Interviewer: The target is Clp protease from Nocardioides: MLERFTRNARDVVLRAHEAARAAGAAEVLPAHLFVTLVDTDGTLAVNVLEDLGATREEVRRVVRGLTGHRPMGLSTDDAEALRLLGIDLDDVMRRIDRDLGGAAENETTGPRKVRHARPRFAKASKKVLELSLREAIRLGDGFIGSEHILLGLLRAADPVVIGTLEAFDLKPEDVRRAVEEAERRTG

The starting nanobody, numbered sequentially like the target, is: EVQLVESGGGLVQPGGSLRLSCAASGRPLFYYLMGWFRQAPGQEREFVALIGRSGDKTDYSDSAKGRFTISRDNAKNTVYLQMNSLKPEDTGVYFCAATKRPYSTDYYWGQGTQVTVSS

Backbone model:
């Protein structure tokens, strides 16, 4: 699945996973993907959201209010620590790809299950990534970019994502239209 | 950025009607909440009407409610103000306005179109 993702889209998936892990969350939620996507500079998805008036800082503020002030993205310090520690990103991505692709894992017979050692992607987040692929196909794109993850988030209709957009007088169709316009402008 | 050009103003008798248009260029209109403001001679510019990006939500000043209707056609990149039951106090320059955020004071303005209501 992740081999079709652009570098920026894979970074969104990786950093959302690490944000959940650093926060001690059991699962990677659609809100982790959304906040991480907004924090990933230099992408079509971020440019579209800012063109619609949904600025990075305001999105983060609204999401914090909707999630009981739980952090959904990596802090600047956590992101830098991840880079400096030299984590084997290929190994982390392989583990994430197995989680995303597997409906079942081998039964764990160990004496303990480590809570939060590696969060799994929630069913809703797996749906977002599946819908991202379908959006890329619908648009005739050969790879899955962060803009397709954004469209997948909208199509999945996650309450935090929808509630955040409502704070900016935005409906999912407004954002979809803007992504499509921006792709035509750059094509 | 977005450029706005109003049209449809003119001279009309009290009780008459006018339809103002605002053509947008440079950026697609669906990026913006759109509004109409007016300025009478010697007065400050005042709010008349506002419409959300999809057209589902509208807001009106007290003087406009029941007489004016704001609408938008995003496919034609145009915003309209239908003004009915016009009164002499509706006389002024009408400006089309665009903003990216609800409750923002950061507007992009058109040049305005003159509306005159007199016998």
């Amino acid at each position: 699945m992740l081999e079709r993702f652009t570098r920026n889209a894979r970074d969104v998936v990786l950093r959302a996973h690490e944000a959940a892990r650093a926060a001690g969350a059991a699962e990677v939620l659609p809100a982790h993907l959304f906040v991480t996507l907004v924090d990933t500079d230099g992408t079509l998805a971020v440019n579209v959201l800012e063109d619609l008036g949904a600025t990075r800082e305001e999105v983060r503020r609204v999401v914090r209010g909707l999630t009981g002030h739980r952090p959904m993205g990596l802090s600047t310090d956590d992101a830098e620590a991840l880079r400096l520690l030299g984590i084997d990103l290929d190994d982390v991505m392989r583990r994430i790809d197995r989680d995303l692709g597997g409906a079942a894992e081998n039964e764990t017979t160990g004496p303990r299950k480590v809570r939060h050692a590696r969060p799994r992607f929630a069913k809703a987040s797996k749906k977002v990534l599946e819908l991202s692929l379908r959006e890329a196909i619908r648009l005739g794109d050969g790879f899955i970019g962060s803009e397709h993850i954004l469209l997948g988030l909208l199509r999945a209709a996650d309450p935090v994502v929808i509630g955040t957009l409502e704070a900016f007088d935005l409906k999912p169709e407004d954002v979809r239209r803007a992504v499509e316009e921006a792709e035509r402008r750059t094509g | 950025e977005v450029q706005l050009v109003e049209s449809g103003g003119g001279l009309v008798q009290p009780g008459g009607s006018l339809r103002l248009s605002c053509a947008a260029s440079g950026r697609p209109l669906f990026y913006y909440l759109m509004g109409w403001f007016r300025q009478a001679p010697g007065q400050e510019r005042e709010f008349v009407a506002l419409i959300g990006r999809s057209g589902d939500k509208t807001d009106y000043s007290d003087s406009a409610k029941g007489r004016f209707t704001i609408s938008r056609d995003n496919a034609k990149n145009t915003v309209y103000l239908q003004m009915n039951s016009l009164k002499p106090e509706d006389t002024g320059v009408y400006f089309c306005a665009a903003t990216k955020r609800p409750y923002s004071t950061d507007y992009y303005w058109g040049q305005g179109t003159q509306v005159t209501v007199s016998s």

Designer: All structures and binding effects here are computed, not measured.

Interviewer: What does the nanobody substitution R53G do?

Designer: Arg53, in CDR2, hydrogen-bonds to the backbone of the target's Leu52, Phe168 and Asp169, and rests against Leu170 and Asp174. Replacing it is predicted to impair binding, so the starting design remains the reference. The mutant has no reliable pose, probably because glycine lacks a side chain to reach that backbone.

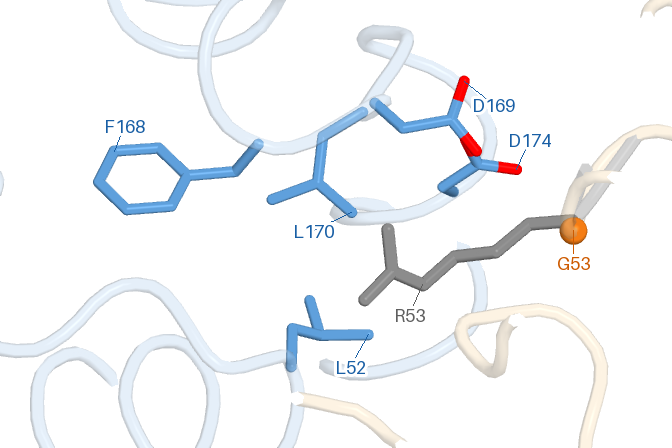
R53G overlaid on the reference pose near target Leu52, Phe168, Asp169, Leu170 and Asp174, with the old side chain gray, the new orange and the target blue. Throughout, dashed lines are the polar contacts of just the one model drawn; only those that persist from model to model count as bonds in the text.

Interviewer: And D56N, also in CDR2?

Designer: Asp56 forms a salt bridge with the target's Lys171. The prediction is impaired binding, with no trustworthy placement of the nanobody. Asparagine is similar in size but neutral, which suggests that the charge matters.

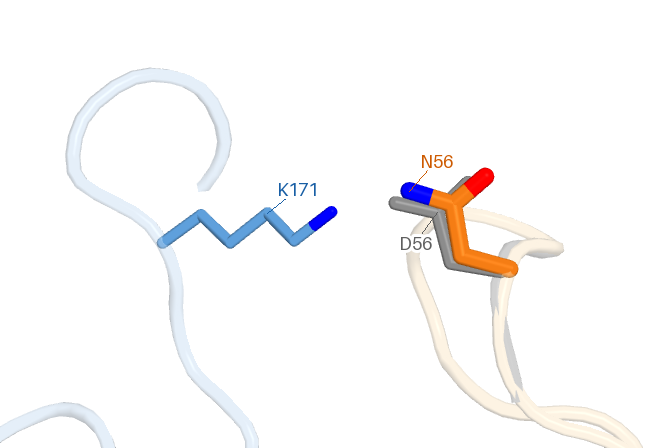
D56N overlaid on the reference pose beside target Lys171.

Interviewer: What about R53K?

Designer: This replaces the arginine that bonds to the target's backbone at Leu52, Phe168 and Asp169. It is predicted to impair binding, and the pose is uncertain. Lysine keeps the charge, but its single amino group probably cannot span the acceptors that arginine's broad guanidinium reaches.

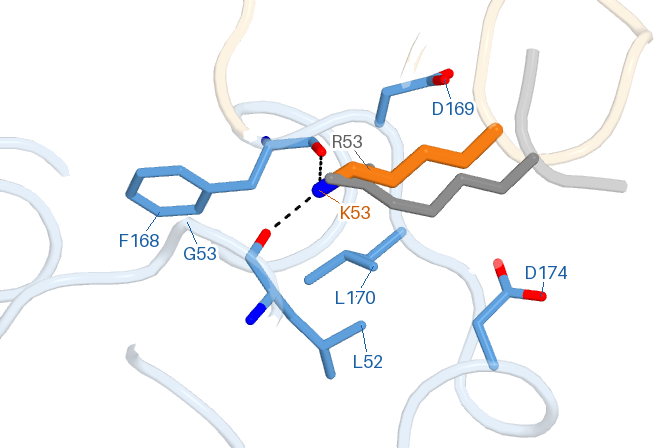
R53K with target Leu52, Gly53, Phe168, Asp169, Leu170 and Asp174.

Interviewer: How do F30W and P102G fare together?

Designer: Phe30, in CDR1, lies against the target's helical Arg177, Ala178 and Glu181, while Pro102, in CDR3, touches its Phe168. The pair is predicted to impair binding. No dependable pose emerges, and this mutant alone cannot say which substitution is responsible.

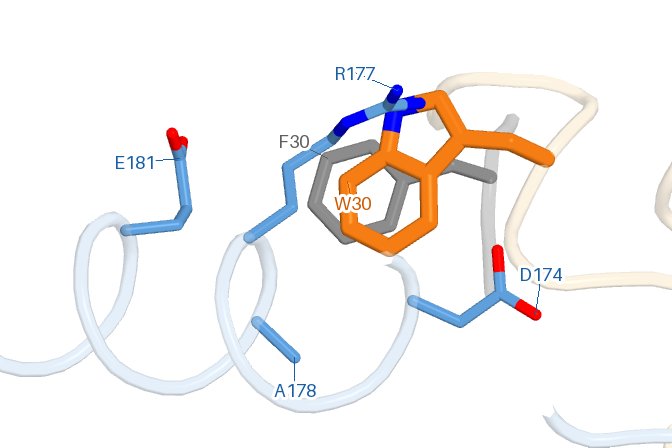
F30W, from the double mutant, with target Asp174, Arg177, Ala178 and Glu181.

Interviewer: What happens with R53H?

Designer: Arg53 again gives up its place against the target's loop around Asp169. Binding is expected to be impaired, and the complex cannot be modelled with confidence. Histidine is shorter and mostly neutral, so like glycine and lysine it probably cannot reproduce arginine's hydrogen bonds.

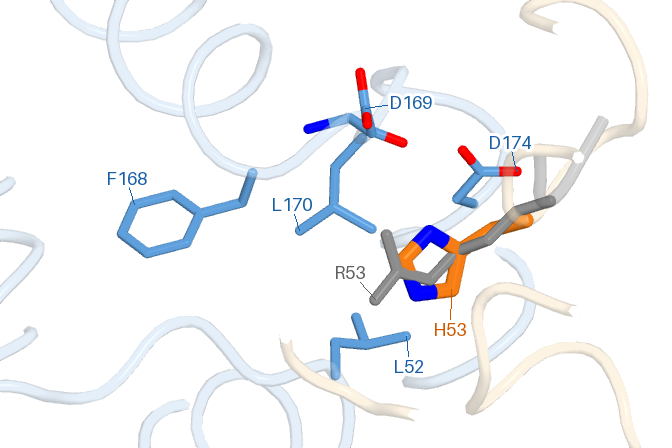
R53H with target Leu52, Phe168, Asp169, Leu170 and Asp174.

Interviewer: And F30W alone?

Designer: Phe30 sits on the target's Arg177, Ala178 and Glu181. This substitution is predicted to improve binding and becomes the reference. Trp30 keeps Arg177 and Ala178, while the nanobody's Lys100 gains a hydrogen bond to the target's Asp51 backbone and contact with Leu52. Some CDR1 contacts disappear, as does a like-charge approach between the nanobody's Arg27 and the target's Arg185. The larger ring may seat the nanobody more favorably. This also implicates P102G in the earlier double mutant.

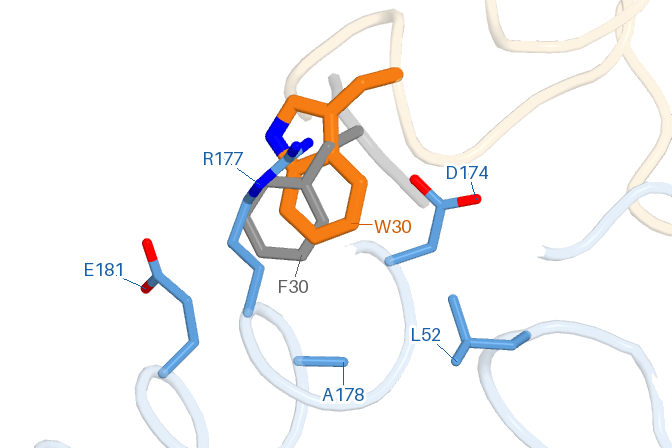
F30W with target Leu52, Asp174, Arg177, Ala178 and Glu181.

Interviewer: What does G52R do in CDR2?

Designer: The nanobody's Gly52 only grazes the target's Asp169. Arginine here is predicted to impair binding. It lies against Asp169 without forming a salt bridge, so it may add bulk with little electrostatic return.

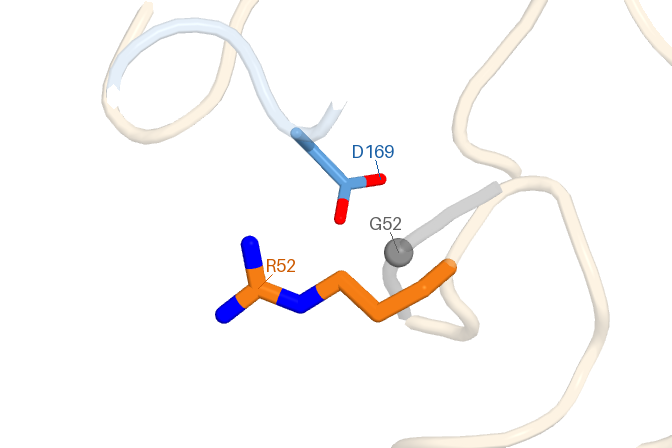
G52R beside target Asp169.

Interviewer: And S54H, in the same loop?

Designer: Ser54 hydrogen-bonds to the target's Lys171. Predicted binding improves, making this mutant the reference. His54 lies against Lys171 and Asp174 and hydrogen-bonds to the latter, which the nanobody's Trp30 now touches too. A polar ring plausibly offers both surface and hydrogen bonding, outweighing a new like-charge approach between the nanobody's Asp56 and the target's Asp169.

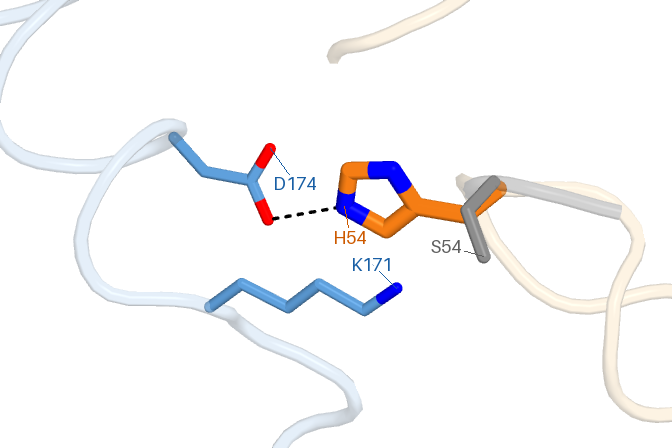
S54H with target Lys171 and Asp174.

Interviewer: How about L33F?

Designer: Leu33, in CDR1, rests on the target's Asp169. The substitution is predicted to impair binding. Phe33 keeps that contact and Trp30 gains the target's Leu52, but His54 stops packing against Asp174 and Pro102 loses Phe168. The ring may push neighboring loops out of position.

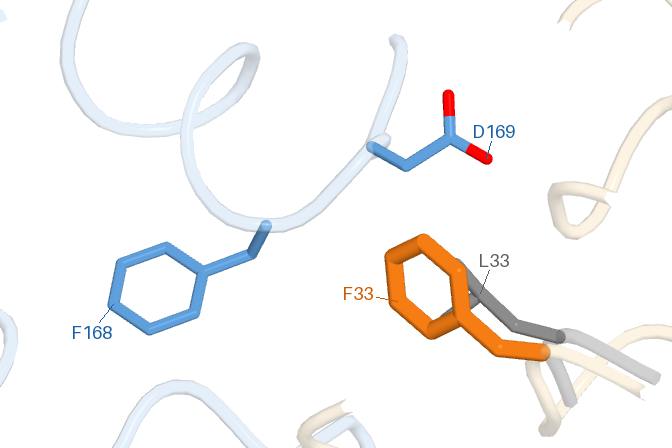
L33F with target Phe168 and Asp169.

Interviewer: What comes of H54Y with R101L?

Designer: His54 engages the target's Lys171 and Asp174, and Arg101, in CDR3, touches its Gly53. Together the substitutions are predicted to impair binding greatly. Yet Tyr54 retains histidine's contacts, Leu101 adds the target's Glu58 and Phe168, and the nanobody's Tyr103 gains hydrogen bonds to Glu58 and Arg61. The contacts don't explain the result, and neither substitution is isolated.

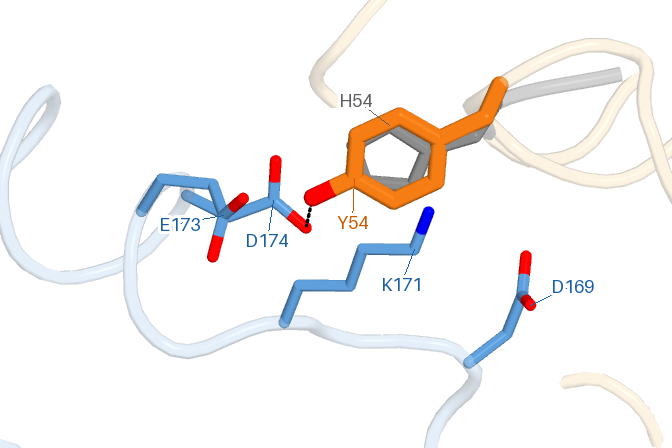
H54Y, from the double mutant, with target Asp169, Lys171, Glu173 and Asp174.

Interviewer: And R53L with H54K?

Designer: Arg53 bonds to the target's backbone, and His54 to its Asp174. The prediction is severely impaired binding, without a credible pose. Leucine's side chain cannot hydrogen-bond, which fits the other results at 53, though Lys54 might also repel the target's Lys171.

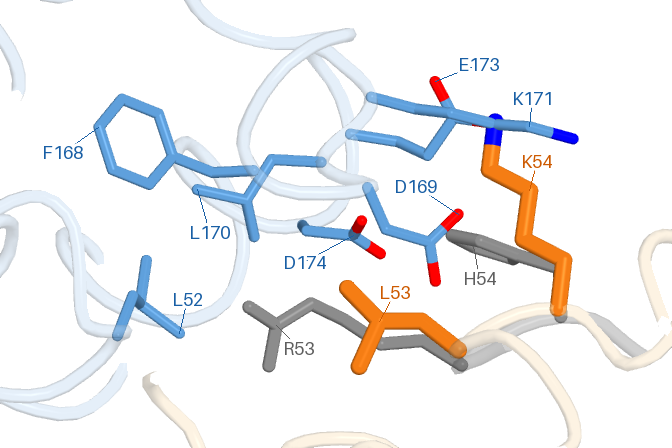
R53L and H54K overlaid on the reference pose near target Leu52, Phe168, Asp169, Leu170, Lys171, Glu173 and Asp174.

Interviewer: What about R27E with P102A?

Designer: Arg27, in CDR1, forms a salt bridge with the target's Asp51, and Pro102 touches its Phe168. This mutant is predicted to impair binding. Neither new residue holds a lasting contact. Trp30 trades the target's Ala178 for Leu52, and Arg101 loses Gly53. Charge reversal near Asp51 and a looser CDR3 could each contribute.

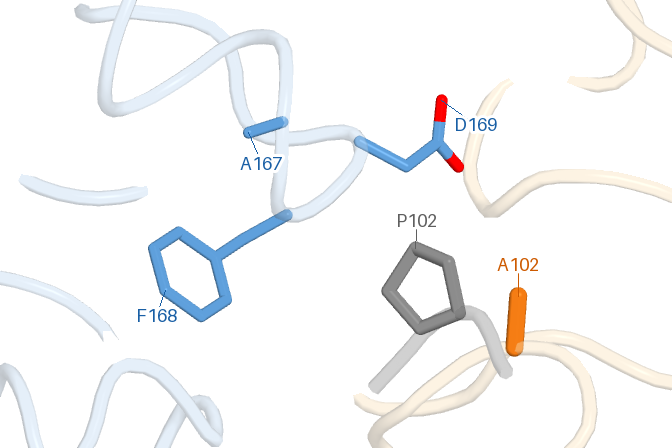
P102A, from the double mutant, with target Ala167, Phe168 and Asp169.

Interviewer: What does the reversion W30F show?

Designer: Trp30 now covers the target's Asp174, Arg177 and Ala178. Going back is predicted to impair binding. Phe30 reaches only Arg177, and although the nanobody's Tyr31 picks up Asp51 and Ala178, the broader indole seems to suit this helix better.

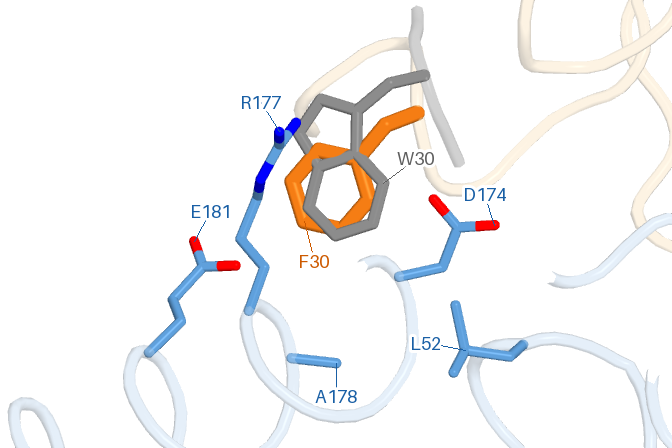
W30F with target Leu52, Asp174, Arg177, Ala178 and Glu181.

Interviewer: And L33Y with G52Q?

Designer: The nanobody's Leu33 rests on the target's Asp169, which Gly52 just brushes. A large impairment of binding is predicted. Both new residues touch Asp169, and Tyr33 hydrogen-bonds to the target's Phe168 backbone, but Pro102 loses Phe168 and Trp30 swaps Ala178 for Leu52. Crowding is plausible, since enlarging either position alone is also unfavorable in the predictions.

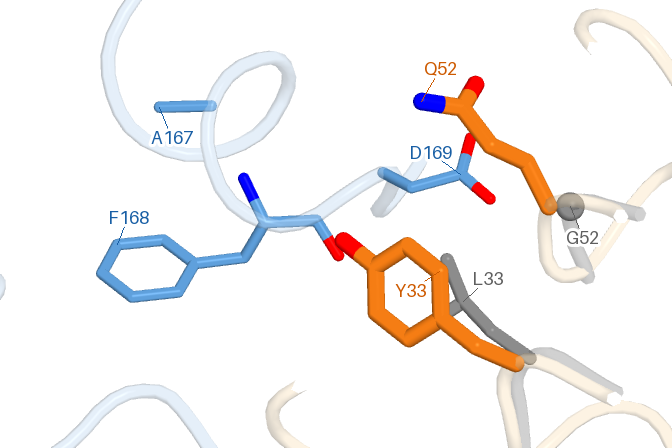
L33Y and G52Q with target Ala167, Phe168 and Asp169.

Interviewer: How do L29I and Y31R fare in CDR1?

Designer: Leu29 has no stable target contact, while Tyr31 touches the target's Leu52 and hydrogen-bonds to its Glu181. The pair is predicted to improve binding greatly and becomes the reference. Ile29 still makes no lasting contact, whereas Arg31 forms salt bridges with the target's Asp51 and Glu181. A positive charge between these acids is the likely reason, although an indirect contribution from Ile29 cannot be excluded.

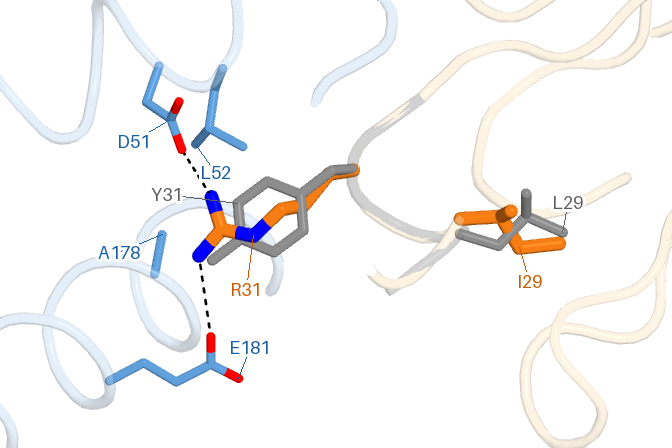
Y31R and L29I with target Asp51, Leu52, Ala178 and Glu181.

Interviewer: Which design is best overall?

Designer: The one carrying L29I, F30W, Y31R and S54H, which has a confidently modelled interface and far better predicted binding than the start: EVQLVESGGGLVQPGGSLRLSCAASGRPIWRYLMGWFRQAPGQEREFVALIGRHGDKTDYSDSAKGRFTISRDNAKNTVYLQMNSLKPEDTGVYFCAATKRPYSTDYYWGQGTQVTVSS

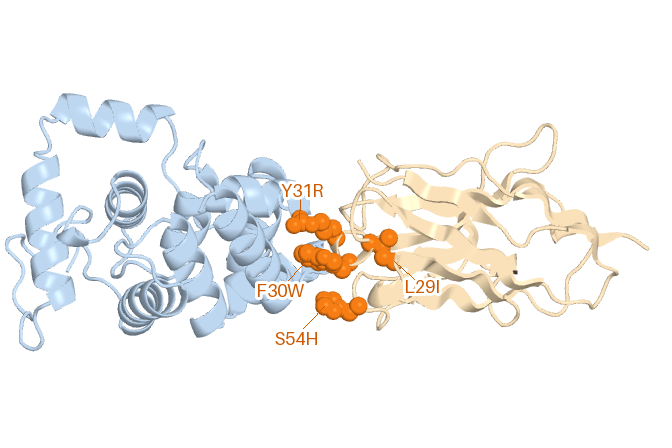
The final complex, with the target pale blue, the nanobody pale orange and the side chains that differ from the start as orange spheres.

Interviewer: What does this target want from a binder?

Designer: The predictions favor positive side chains facing its acidic helices: the nanobody's Arg27, Arg31 and Lys100 all pair with the target's Asp51, and Arg31 also reaches Glu181. They favor a broad tryptophan at 30, covering the target's Leu52, Asp174, Arg177 and Ala178. In CDR2 they favor arginine at 53 for backbone hydrogen bonds, histidine at 54 for Asp174, and a negative charge at 56 for Lys171. Proline at 102, against the target's Phe168, appears worth keeping, though it is only replaced in double mutants.

They disfavor replacing Arg53, even with lysine, neutralizing Asp56, and adding bulk at 33 or 52 beside the target's Asp169. Extra contacts alone do not ensure better predicted binding.